# Reading a nanobody interface with an ArpU family regulator

A tryptophan in a loop near the end of the target chain is the landmark of this site, which also includes helical leucines, a tyrosine and several glutamates. The target is an ArpU family phage packaging/lysis transcriptional regulator from Enterococcus. All structures and binding outcomes here are computed predictions, and none comes from an experiment.

Target sequence: MIELLNEIDKKASRKNAKKVLNKYRVLEKIAGRKITLQGVEISDMPKGQASHDTLENQIIKRIDAENECLNILEAIDQLADRERKTLKLAFISSNPCTTLQMAYELQYSERSIERIKSNALIQFAYAYKNGELLVWR

Starting nanobody: ELQLVESGGGLVQAGGSLTVSCAASGFMSNIVISGWSRQAPGKERELVAAIRGSGSIHYADTVKGRFTISRDNAKNTLYLQMNSLKPEDTAMYYCAKRGFGSGTLTEYWGQGTQVTVSG

Numbering is sequential along each chain and follows no antibody scheme. Every mutation is in the nanobody. Each mutant is built from and compared with the reference, the best design so far, and its mutations carry forward only if it becomes the new reference.

## Asn53 and Arg107

What happens with asparagine in place of Gly53 and arginine in place of Glu107?

Prediction: Predicted affinity falls. In the reference, Gly53 in CDR2 makes a backbone hydrogen bond with target Asn130, while Glu107 in CDR3 bonds to the backbone of target Leu4. The mutant cannot be placed reliably, and either change could be responsible.

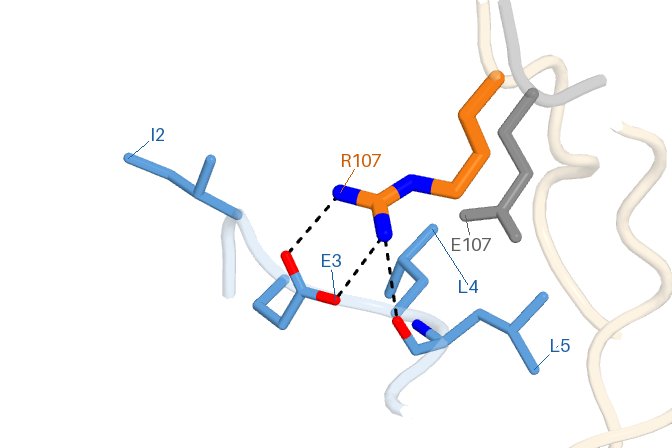
Arginine (orange) in place of Glu107 (gray), near target Glu3 and Leu4 (blue). The close-ups each come from a single predicted structure, whose polar contacts are dashed; the text goes by what most predictions agree on, which may be fewer bonds.

## Asp30 and Glu96

What about aspartate in place of Asn30 and glutamate in place of Ala96?

Prediction: The pair lowers predicted affinity. Asn30 in CDR1 hydrogen-bonds to target Gln78, and Ala96 in CDR3 rests against target Leu4. A charge beside that leucine may be costly, but the new contacts are uncertain.

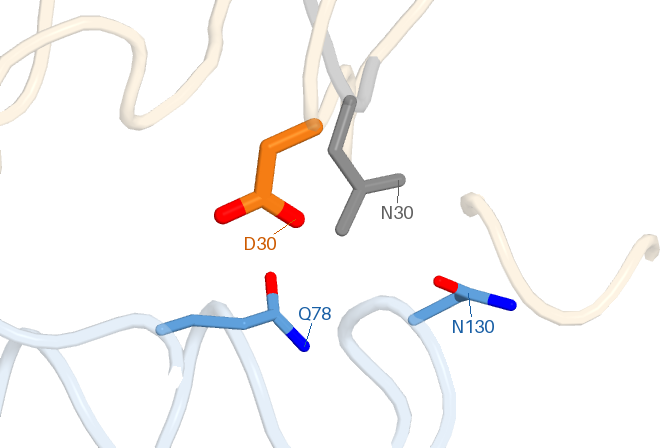
Aspartate in place of Asn30, overlaid on the reference pose near target Gln78 and Asn130.

## Ile32 and Ala100

How does isoleucine in place of Val32 fare with alanine in place of Phe100?

Prediction: Predicted affinity falls steeply. Val32 in CDR1 touches target Tyr126 and Asn130, while Phe100 in CDR3 covers target Leu79, Gln123, Tyr126 and Ala127. Alanine probably leaves that patch unfilled, though no dependable pose emerges and isoleucine may contribute.

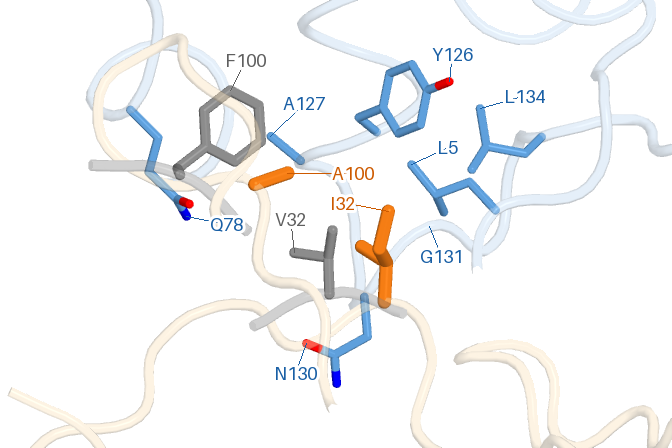
Isoleucine in place of Val32 and alanine in place of Phe100, near target Tyr126, Ala127 and Asn130.

## His100 and Arg107

What follows from histidine in place of Phe100 and arginine in place of Glu107?

Prediction: There is a large fall in predicted affinity. The binding geometry is unresolved. Histidine may be too polar for the patch phenylalanine covers, and arginine presumably cannot reproduce glutamate's bond to the target's Leu4 backbone.

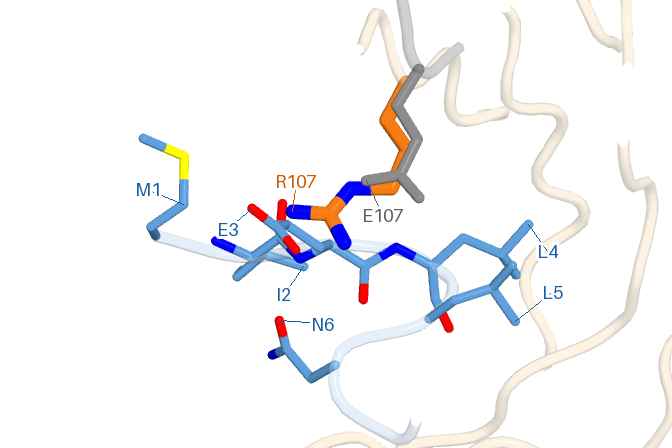
Arginine in place of Glu107, overlaid on the reference pose near target Ile2, Glu3 and Leu4.

## Met103 and Lys105

What do methionine in place of Gly103 and lysine in place of Leu105 do?

Prediction: Predicted affinity falls sharply. In CDR3, Gly103 only grazes the target around Gln78, while Leu105 lies against target Tyr126. Added bulk or a charge at a hydrophobic contact could explain the loss, but there is no trustworthy pose to check.

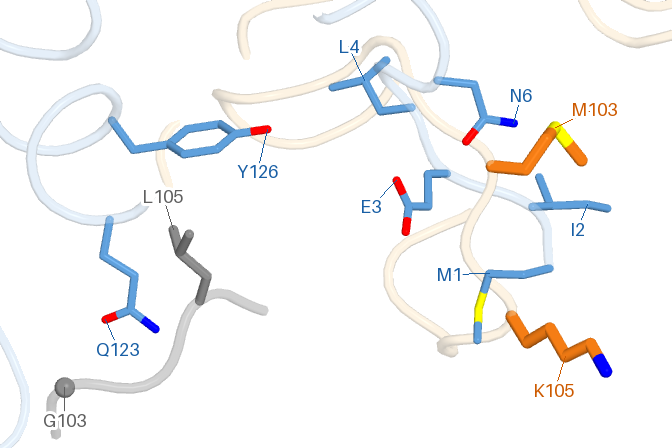
Methionine in place of Gly103 and lysine in place of Leu105, overlaid on the reference pose with target Leu4, Gln123 and Tyr126.

## Pro103

How does proline in place of Gly103 fare alone?

Prediction: Modelled affinity falls. Glycine's faint contacts do not explain this, and proline's position is uncertain. Its ring may deny CDR3 a backbone shape that glycine allows.

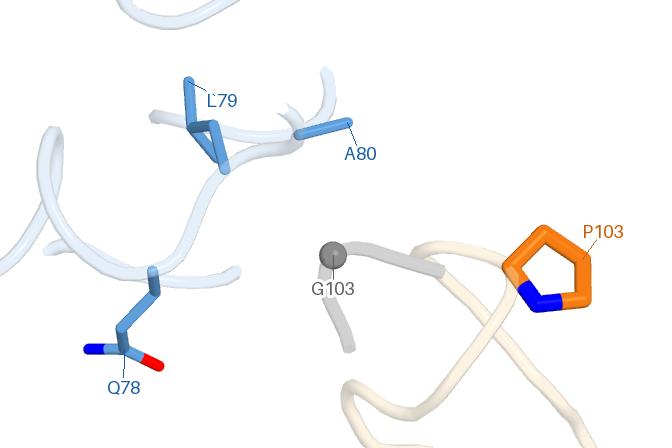
Proline in place of Gly103, overlaid on the reference pose near target Gln78, Leu79 and Ala80.

## Gln53 and Leu100

What comes of glutamine in place of Gly53 and leucine in place of Phe100?

Prediction: Predicted affinity holds roughly steady, and the reference stays. Gln53 packs against target Asn130 where glycine makes a backbone bond. Leu100 keeps target Gln123 and Ala127 but misses Leu79 and Tyr126. Binder Val32 and Ala96 lose some packing, while binder Gly103 gains a backbone hydrogen bond to target Gln123, so gains may offset losses.

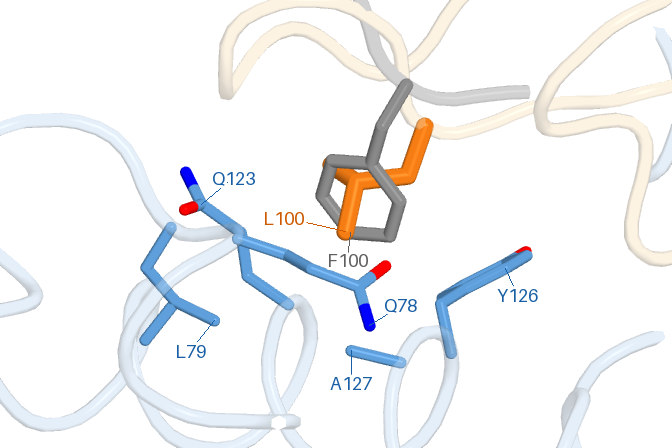
Leucine in place of Phe100, near target Gln123, Tyr126 and Ala127.

## Lys30

What does lysine in place of Asn30 do?

Prediction: Predicted affinity rises, and this mutant becomes the reference. Lysine gives up the hydrogen bond to target Gln78 and merely brushes that residue, Glu74 and Asn130. Elsewhere, binder Ser102 gains a backbone bond with target Gln78 and binder Ile33 reaches target Ile8, although framework Leu47 leaves target Trp136. The benefit may come from these shifts or from attraction to the target's acidic Glu74.

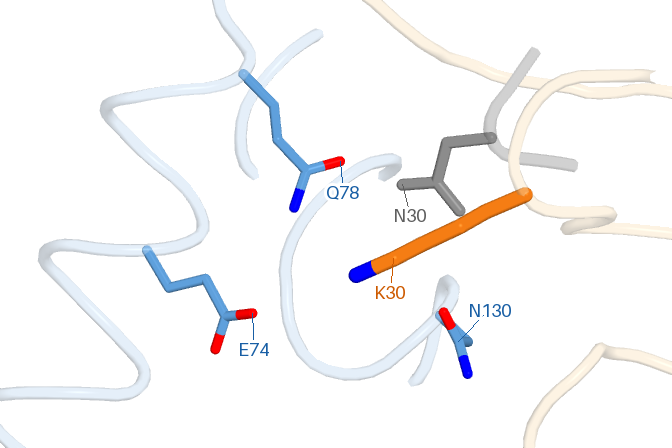
Lysine in place of Asn30, near target Glu74, Gln78 and Asn130.

## Asn98 and His100

What about asparagine in place of Arg98 and histidine in place of Phe100?

Prediction: Predicted affinity falls far below the reference. Arg98 in CDR3 contacts target Leu4 and hydrogen-bonds to target Tyr126, which binder Phe100 also touches. Both replacements may weaken hydrophobic packing there, although the mutant has no reliable placement.

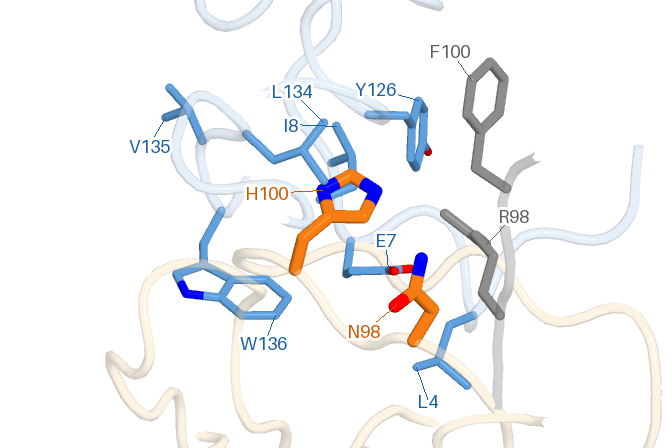
Asparagine in place of Arg98 and histidine in place of Phe100, overlaid on the reference pose with target Leu4, Tyr126 and Trp136.

## Leu98 and Asp107

How does leucine in place of Arg98 fare with aspartate in place of Glu107?

Prediction: The fall in predicted affinity is large. Leucine cannot make arginine's hydrogen bond to target Tyr126, and aspartate may be too short to reach the target's Leu4 backbone. With the pose uncertain, the cause remains open.

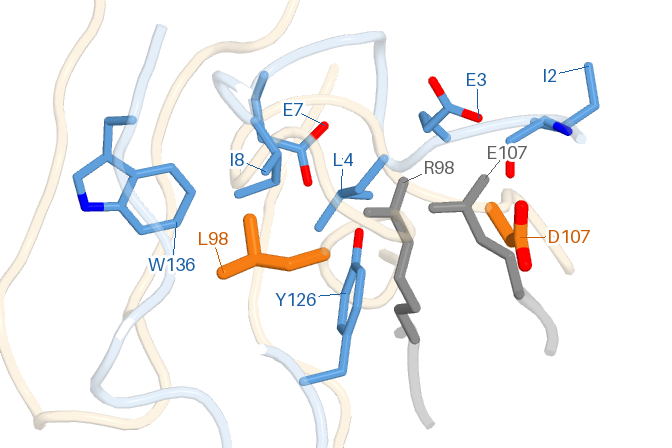
Leucine in place of Arg98 and aspartate in place of Glu107, overlaid on the reference pose with target Glu3, Leu4 and Tyr126.

## Ser30 and Tyr103

What follows from serine in place of Lys30 and tyrosine in place of Gly103?

Prediction: Computed affinity falls heavily. In this reference, Gly103 makes a backbone hydrogen bond with target Gln78. A bulky ring could disrupt that close approach, while serine removes the favorable lysine. Neither effect can be confirmed from the uncertain structure.

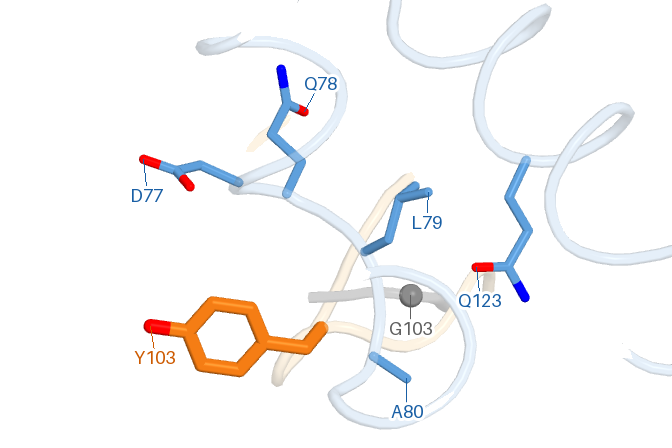
Tyrosine in place of Gly103, near target Gln78, Ala80 and Gln123.

## Asn33 and Ala103

What happens with asparagine in place of Ile33 and alanine in place of Gly103?

Prediction: Predicted affinity falls a long way. Ile33 in CDR1 nestles among target Ile8, Leu134 and Trp136, a hydrophobic group that probably suits an amide poorly. Alanine may also strain CDR3, and the mutant finds no convincing pose.

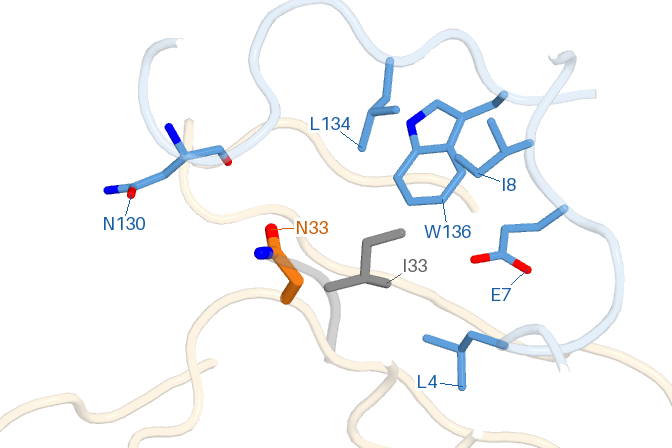
Asparagine in place of Ile33, overlaid on the reference pose near target Ile8, Leu134 and Trp136.

## Met100 and Gln105

What do methionine in place of Phe100 and glutamine in place of Leu105 bring?

Prediction: They bring a steep fall in predicted affinity. Met100 keeps target Gln123, Tyr126 and Ala127, trading Gln78 for Leu79, and Gln105 still meets target Tyr126. Binder Ser102 loses its bond with target Gln78, while binder Lys30 and Ser54 gain bonds to target Asn130. These contacts hardly explain so large a loss, though flexible or polar side chains may cover the tyrosine less well.

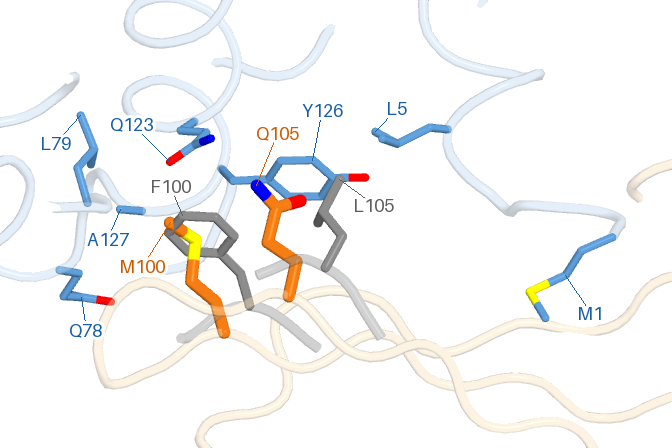
Methionine in place of Phe100 and glutamine in place of Leu105, near target Gln123, Tyr126 and Ala127.

## Tyr58 and Val98

What about tyrosine in place of His58 and valine in place of Arg98?

Prediction: Predicted affinity rises, making this the reference. Tyr58 in CDR2 keeps histidine's contact with target Trp136 and adds Glu7. Val98 leaves target Tyr126 and sits against Ile2 and Leu4, plausibly a good hydrophobic match. Framework Arg45 also gains a salt bridge with target Glu3, and binder Leu105 reaches target Leu5. Neither mutation can be credited alone.

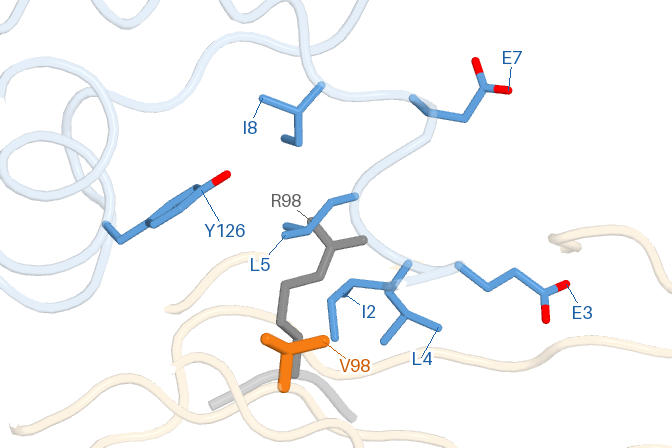
Valine in place of Arg98, near target Ile2, Leu4 and Tyr126.

## Thr52 and His58

How does threonine in place of Arg52 fare with histidine in place of Tyr58?

Prediction: With this pair, predicted affinity rises and the reference changes. Thr52 in CDR2 gives up arginine's bonds to the target backbone at Gly131, Glu132 and Leu134, yet still packs against Leu134 and Trp136. The restored His58 keeps tyrosine's contacts and adds a hydrogen bond to target Glu7. Binder Ser54 gains a backbone bond with target Asn130, perhaps because smaller side chains let the loop settle.

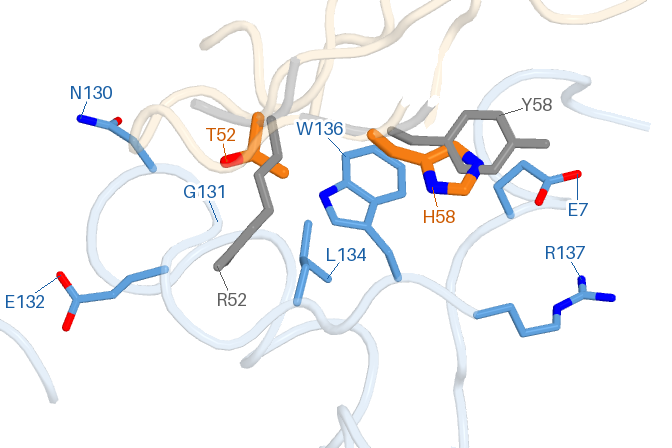
Threonine in place of Arg52 and histidine in place of Tyr58, near target Glu7, Leu134 and Trp136.

## What this target wants

The best design carries lysine in place of Asn30, threonine in place of Arg52 and valine in place of Arg98. Its predicted affinity is far above that of the start, and its interface is modelled with confidence.

Final nanobody: ELQLVESGGGLVQAGGSLTVSCAASGFMSKIVISGWSRQAPGKERELVAAITGSGSIHYADTVKGRFTISRDNAKNTLYLQMNSLKPEDTAMYYCAKVGFGSGTLTEYWGQGTQVTVSG

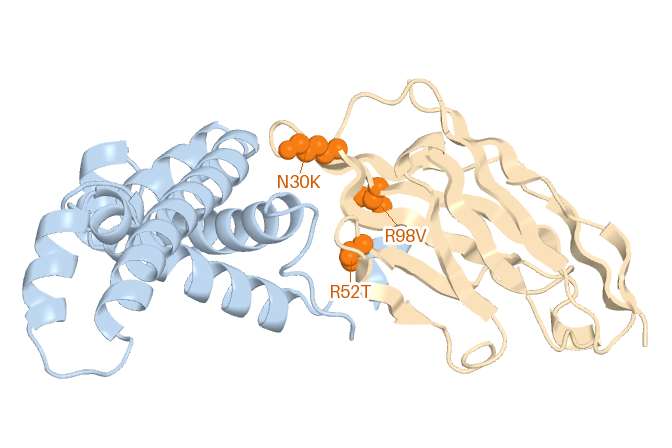
The final complex, with the target pale blue, the binder pale orange and side chains that differ from the start as orange spheres.

The predictions favor hydrophobic binder residues at the core: Phe100 and Leu105 on target Tyr126, Ala96 and Val98 on target Leu4, and Ile33 on target Ile8 and Leu134. Around target Trp136, they favor binder Thr52 and His58, the latter also bonding to target Glu7. Binder Glu107 holds the target's N-terminal backbone, while the backbones of binder Gly53 and Ser54 engage target Asn130, and those of binder Ser102 and Gly103 engage target Gln78. Lysine at binder position 30 is the only gain traced to a single mutation.

The predictions argue against replacing binder Gly103 or Glu107, placing polar or charged groups at 33, 96 or 105, and using alanine, histidine or methionine at 100, where leucine appears tolerated. Apart from proline at 103, these cautions rest on paired mutations.